Editing a minibinder against a Solimonas terrae SH3 domain-containing protein

The target, an SH3 domain-containing protein from Solimonas terrae, or possibly one domain of it: MAPETTAPTSNPVMPQAPRAAPTGSMLGSTEATTLIHDGVVRASPTDHAQIIASLPAGTAVTVASAAIHNKSGDWYFVKNASVTGWINVLALQP

The starting binder, 71 residues long: SLRDPLFRLLRINRRFRRSLVRRLAAAEAAGGAKGAAEAEELRDDIEAVDRLMAIVKRILRALGWMKPNEN

Backbone model:
């Protein structure tokens, strides 16, 4: 039966290649992390975009490593079970 | 699944883009240093929205949720 499929997913050191190629190639690698500070997930990478959600520090998210840089700063694509959108890097760094 | 939230992001951003374009025209018509500064910010926002929508459309097409010629 399928015990083989569980072993690769338990490896804590993960090369970026196993991720789905379409999202990985356009957004870079993705990584599970938690917010360092309270953050706001927006529909676009700008401070003027509609707020999708406010997430407190410690919230678990998947973050794509490629950034969009503009005058409002650096923005990353994030998602979890309830939100998908863009968050400013300030919520992800110490 | 990412399908519904990504299409929702496109819908929200199409509406936002229309608002930005209207506001850009108003800022350009107002003129002066203040109008020029606001126009620059609005052009930056439109560019950010366009970059986002292009990325989302490419993801949707690659995953089979959007046809190659669909906008």
């Amino acid at each position: 039966m399928a015990p083989e499929t569980t072993a690769p997913t338990s490896n804590p050191v993960m090369p970026q290649a196993p991720r789905a190629a379409p999202t990985g190639s356009m957004l870079g690698s993705t990584e599970a992390t938690t917010l360092i500070h309270d953050g706001v997930v927006r529909a676009s990478p700008t401070d003027h975009a509609q707020i999708i959600a406010s997430l407190p520090a410690g919230t678990a998210v998947t973050v794509a490593s490629a950034a969009i840089h503009n005058k409002s700063g650096d923005w990353y694509f994030v998602k979890n079970a309830s939100v998908t959108g863009w968050i400013n890097v300030l919520a992800l760094q110490p | 699944s990412l399908r519904d939230p990504l299409f929702r992001l496109l819908r929200i951003n199409r509406r936002f883009r229309r608002s930005l374009v209207r506001r850009l025209a108003a800022a350009e018509a107002a003129g002066g240093a203040k109008g020029a500064a606001e126009a620059e910010e609005l052009r930056d926002d439109i560019e950010a929205v366009d970059r986002l929508m292009a990325i989302v459309k490419r993801i949707l097409r690659a995953l089979g949720w959007m046809k190659p010629n669909e906008n």

The site spans the target's strands and loops, with nonpolar residues such as Ile68, Phe77 and Trp86 and polar ones such as Ser44, Thr46, His48 and Lys71. Two binder helices lie against it. All structures and outcomes here are computed, with no binding measured. Each design is built on and compared with the best so far, called the working design.

With Ile55→His in the binder's second helix, the predicted complex is far looser. Isoleucine rests against the target's Leu27 and Ile68, while the variant has no reliable placement. A polar ring probably suits this greasy patch poorly.

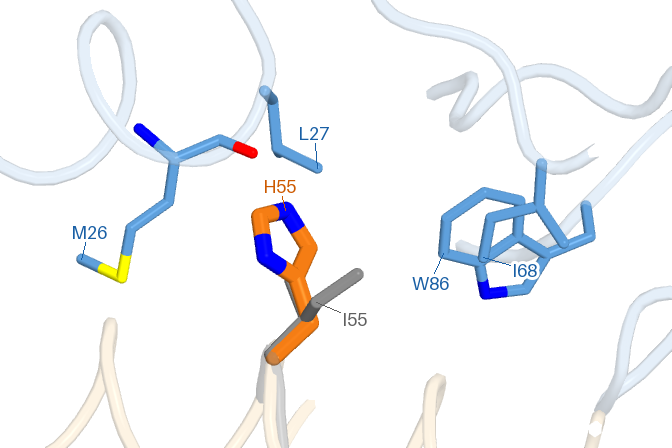
Ile55→His laid onto the earlier pose, with the old side chain gray, the new one orange, and target Met26, Leu27, Ile68 and Trp86 blue. Throughout, dashed lines are the polar contacts of just the one model drawn; a bond that most other predictions lack is treated as absent in the text.

For Leu52→Arg/Leu63→Ala, the model reports badly impaired binding. Binder Leu52 sits against target Ser44, Pro45 and Trp86, whereas Leu63 only grazes target Pro22 and Thr23. No convincing complex forms. Burying arginine's charge is the likelier problem, though the edits are not separated.

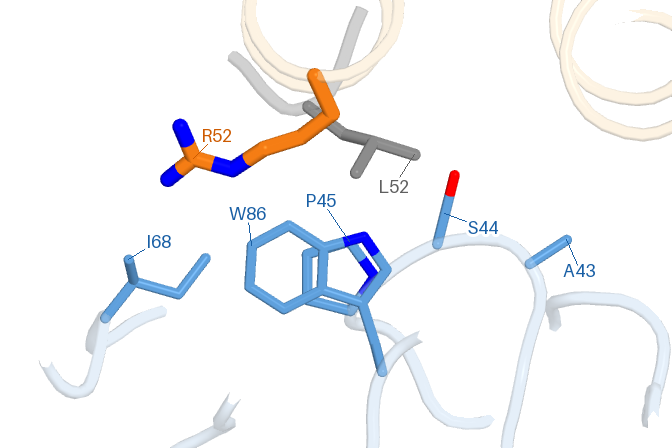
Leu52→Arg with target Ala43, Ser44, Pro45, Ile68 and Trp86.

Glu41→Thr, in the second helix, produces much tighter predicted binding. The glutamate has no lasting partner, and threonine only brushes target His48, so contacts hardly explain the gain. This becomes the working design.

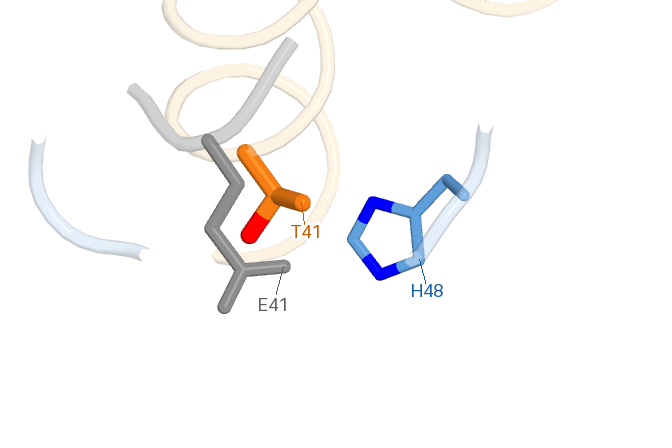
Glu41→Thr with target His48.

The Pro5→Thr variant is expected to lose much of its affinity. Proline, early in the first helix, lies against target Thr84; with threonine the binder's position is uncertain. Proline's rigid backbone may help shape this end of the helix.

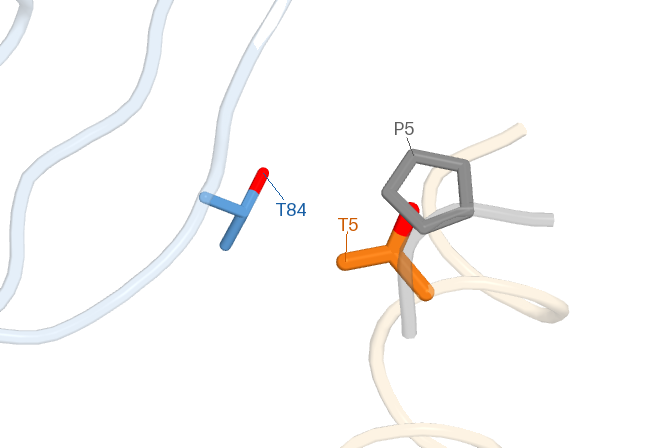
Pro5→Thr with target Thr84.

Modelling suggests that with Pro5→Thr/Glu38→Ala the binder again loses affinity heavily. Binder Glu38 has no stable target contact to give up, and the complex remains poorly defined. The proline edit alone could account for this.

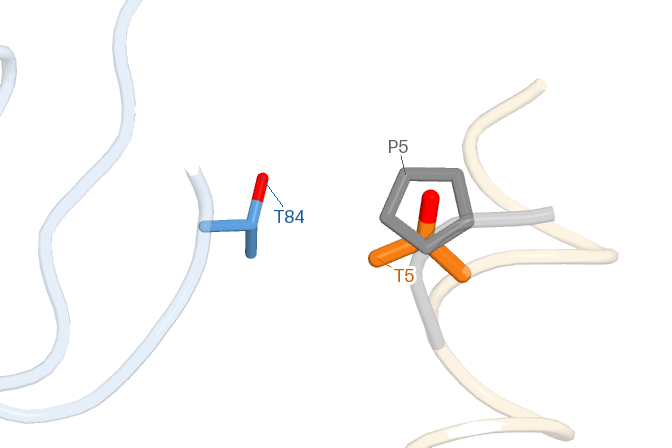
Pro5→Thr, from the paired edits, with target Thr84.

The Leu2→Met/Ile12→Val variant, modelled with the target, seems a far weaker binder. In the first helix, Leu2 leans on target Lys79, and Ile12 on target Ala43 and Gln50. Both replacements stay nonpolar, yet no dependable pose emerges. Shape may matter at either position.

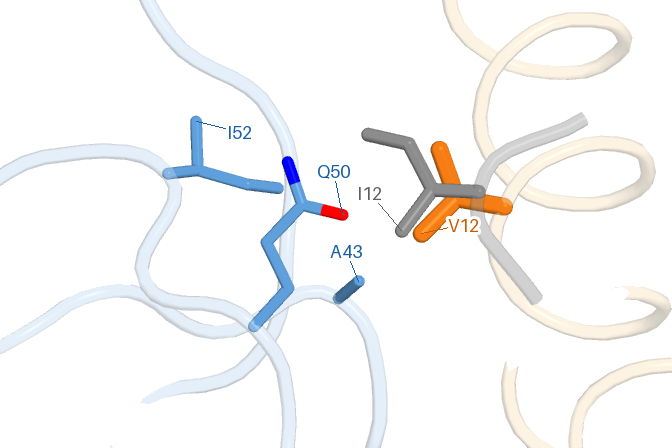
Ile12→Val with target Ala43, Gln50 and Ile52.

The complex bearing Leu2→Phe/Leu52→Arg is predicted to be far looser. Binder Leu2 normally meets target Lys79, and Leu52 meets target Pro45 and Trp86; the variant cannot be placed reliably. Suspicion of arginine grows, although it again has a companion edit.

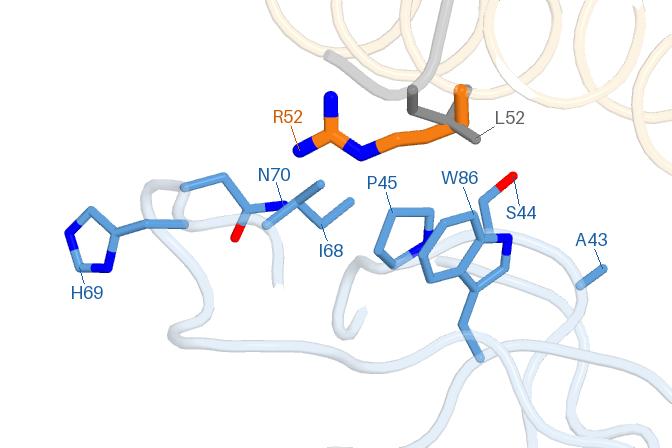
Leu52→Arg with target Ala43, Ser44, Pro45, Ile68, His69, Asn70 and Trp86.

For Ile12→Met/Arg51→Asn, the model returns severely impaired binding. The edits replace a branched side chain against target Ala43 and Gln50 and a long, charged one skimming target Ile68 and His69. With no trustworthy new pose, the blame cannot be divided.

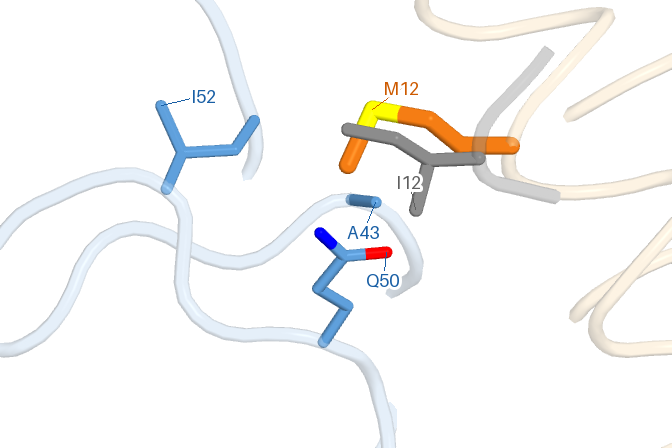
Ile12→Met with target Ala43, Gln50 and Ile52.

Leu2→Ile/Leu9→Phe gives much looser computed binding. These leucines touch target Lys79 and Ala43 respectively, and the variant finds no clear seat. A phenyl ring may be too bulky at position 9, but altered branching at position 2 could also contribute.

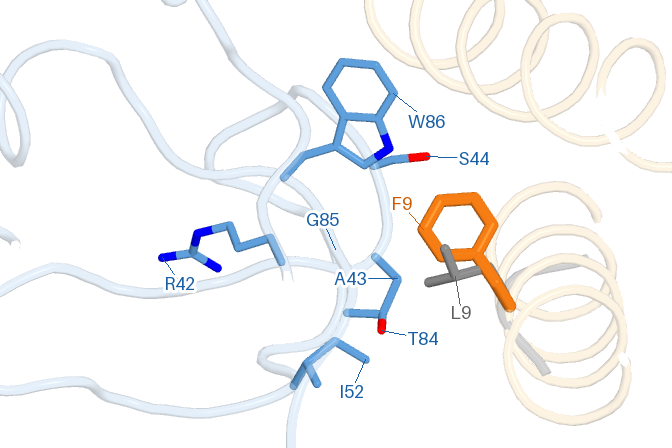
Leu9→Phe laid onto the earlier pose, with target Arg42, Ala43, Ser44, Ile52, Thr84, Gly85 and Trp86.

The Glu40→Asp/Arg51→Lys variant is expected to gain affinity. Both second-helix edits keep their charge on a smaller side chain. In the working design, Glu40 forms a salt bridge with target Lys71, and Arg51 lightly touches target Ile68 and His69. Neither replacement holds a steady contact, so the gain is unexplained and belongs to the pair. Both edits join Thr41 in the working design.

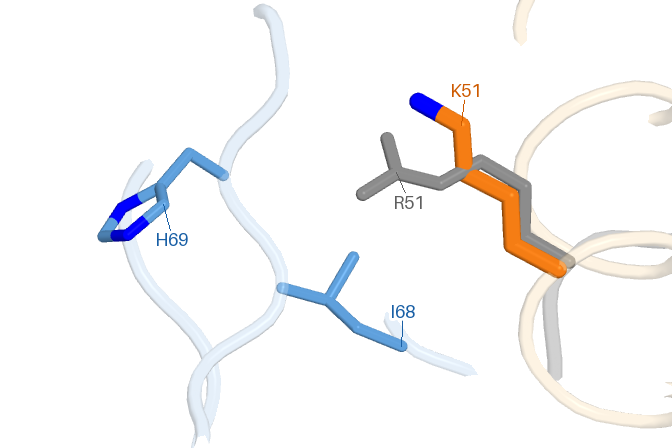
Arg51→Lys with target Ile68 and His69.

Modelling suggests that Leu6→Phe/Asp45→Asn costs the binder a great deal of affinity. Binder Leu6 lies against target Phe77, while Asp45 hydrogen-bonds to target Thr46 and His48. The variant has no well-defined pose. A neutral amide may weaken those bonds, or the larger ring may crowd Phe77.

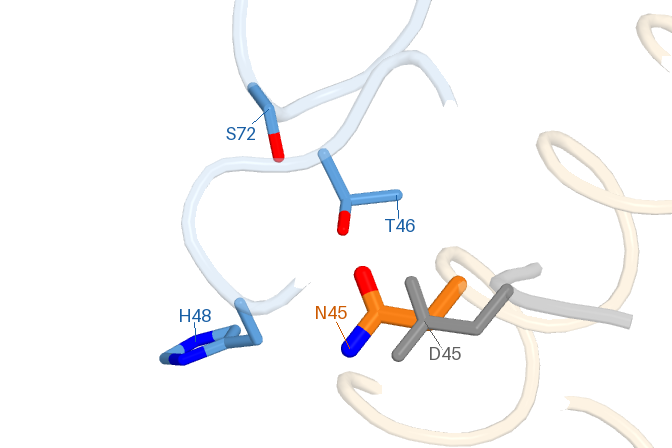
Asp45→Asn with target Thr46, His48 and Ser72.

The modelled Asp44→Glu variant appears to be a much weaker binder. Aspartate, in the second helix, both lies against target Lys71 and forms a salt bridge with it. Glutamate still touches the lysine but loses the bridge. Its extra methylene probably puts the same charge in a less useful place.

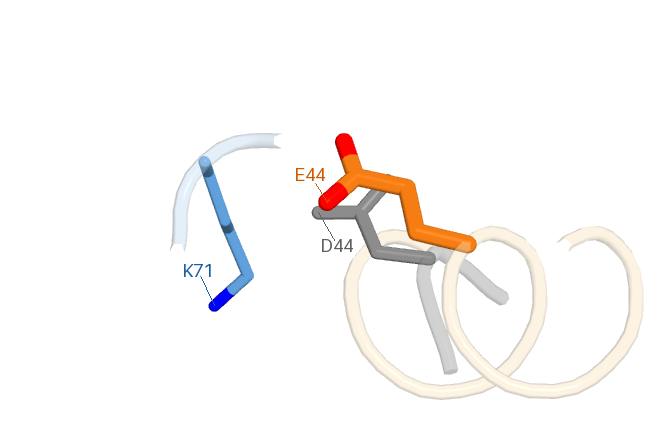
Asp44→Glu with target Lys71.

With Asp44→Met, the computed complex is also far looser. Methionine has no charge to offer target Lys71, and the binder's placement becomes unreliable. Together, the two replacements suggest a need for a short acidic side chain here.

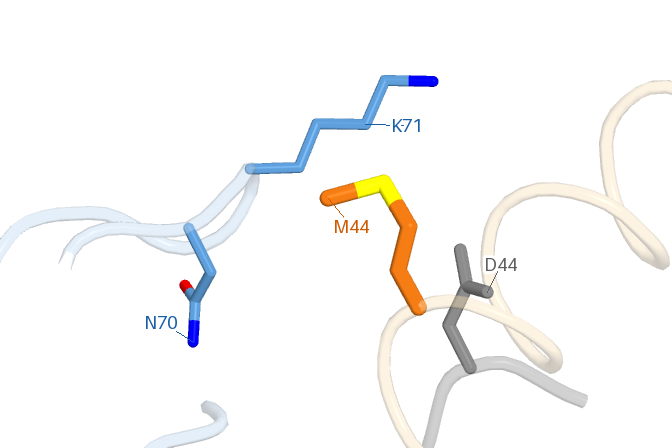
Asp44→Met with target Asn70 and Lys71.

For Leu52→Gly, the model reports improved binding. Leucine presses on target Pro45 and Trp86, whereas glycine only grazes these and Ile68. Elsewhere, binder Leu9 gains contact with target Phe77, binder Ala48 with target Thr46, and binder Ile55 with target Trp86. Binder Pro5, Ile12 and Phe16 lose their respective contacts with target Thr84, Ala43 and Thr46.

Glycine usually destabilizes a helix, but removing bulk may let this one settle differently against Trp86. That reading also fits the poor predictions for both designs with a bulky arginine here. Gly52 enters the working design.

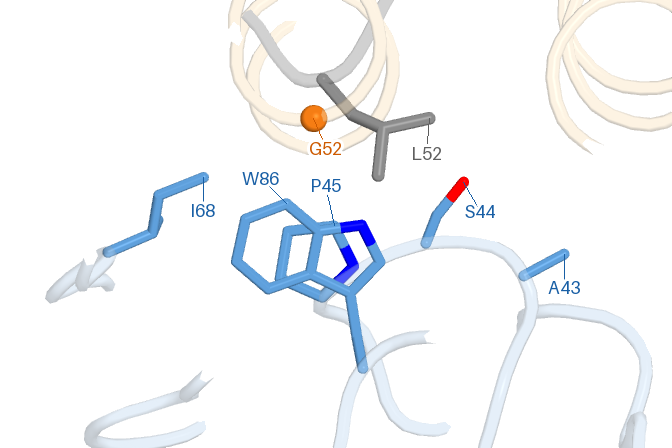
Leu52→Gly with target Ala43, Ser44, Pro45, Ile68 and Trp86.

Ala62→Glu, late in the second helix, produces roughly equivalent predicted binding. Alanine just reaches target Met26. Glutamate lies against target Ser25 and hydrogen-bonds to it and to the Met26 backbone, while binder Ile59 gains contact with Met26. The new bonds may merely replace bonds to water. The edit is not kept.

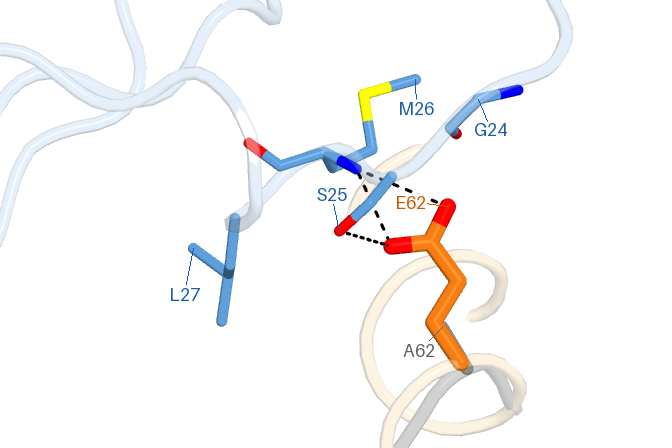
Ala62→Glu with target Gly24, Ser25, Met26 and Leu27.

The Val49→Ile variant is expected to keep about the same affinity. Either side chain makes only glancing contact from the second helix to target Ser44, so the added carbon seems to have little to do. The working design keeps valine.

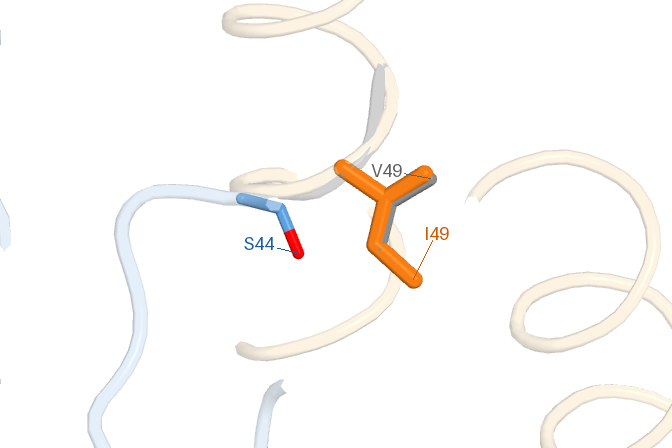
Val49→Ile with target Ser44.

Modelling suggests that with Leu6→Met the binder roughly retains its affinity. Methionine rests on target Phe77 as leucine does, and binder Ile55 picks up target Ser65 and Ile68 without evident benefit. A flexible nonpolar chain appears acceptable here, but leucine stays.

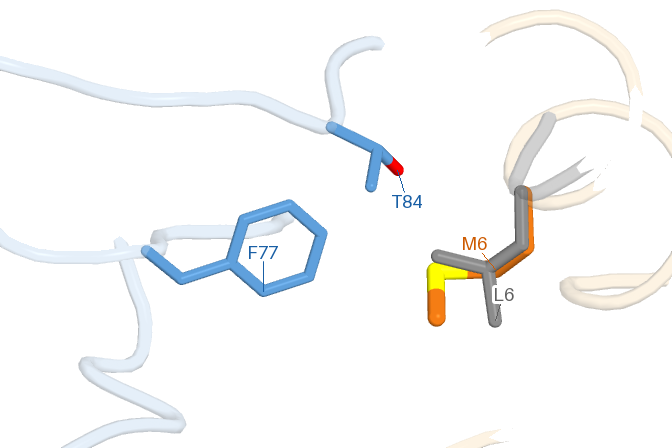
Leu6→Met with target Phe77 and Thr84.

The best design overall carries Glu40→Asp/Glu41→Thr/Arg51→Lys/Leu52→Gly and is predicted to bind far better than the starting binder.

Its sequence: SLRDPLFRLLRINRRFRRSLVRRLAAAEAAGGAKGAAEADTLRDDIEAVDKGMAIVKRILRALGWMKPNEN

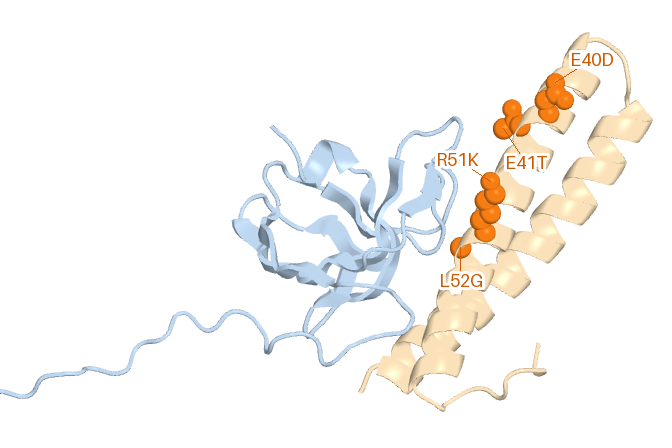
The final complex, with the target pale blue, the binder pale orange, and side chains that differ from the start as orange spheres.

The predictions favor a binder with a nonpolar face and precisely placed polar groups. On the first helix, Leu6 and Leu9 cover target Phe77, with Leu9 also reaching target Ala43, Ile52 and Thr84. Binder Leu2 rests on target Lys79, Ile12 on target Gln50, and Phe16 on target His48 and Ala49. On the second helix, Ala48 fits against target Pro45 and Thr46, Ile55 against target Trp86, and Val56 and Ile59 against target Phe77, with Ile59 also meeting target Leu27.

Among the binder's polar residues, the clearest preference is for aspartate at 44, opposite target Lys71. Asp45 hydrogen-bonds to target Thr46 and His48, and Asn13 to target Ser44 and the Ala43 backbone, although no single edit tests either.

The predictions also favor proline at binder position 5, threonine at 41, glycine at 52, and Asp40 together with Lys51, even though none makes a firm contact in the final complex. They tolerate Met6, Ile49 and Glu62 without reward. They disfavor threonine at 5, histidine at 55, and a longer or uncharged side chain at 44. Arginine at 52, phenylalanine at 6 or 9, asparagine at 45, and replacements at 2 and 12 also deserve caution, though that evidence comes only from paired edits.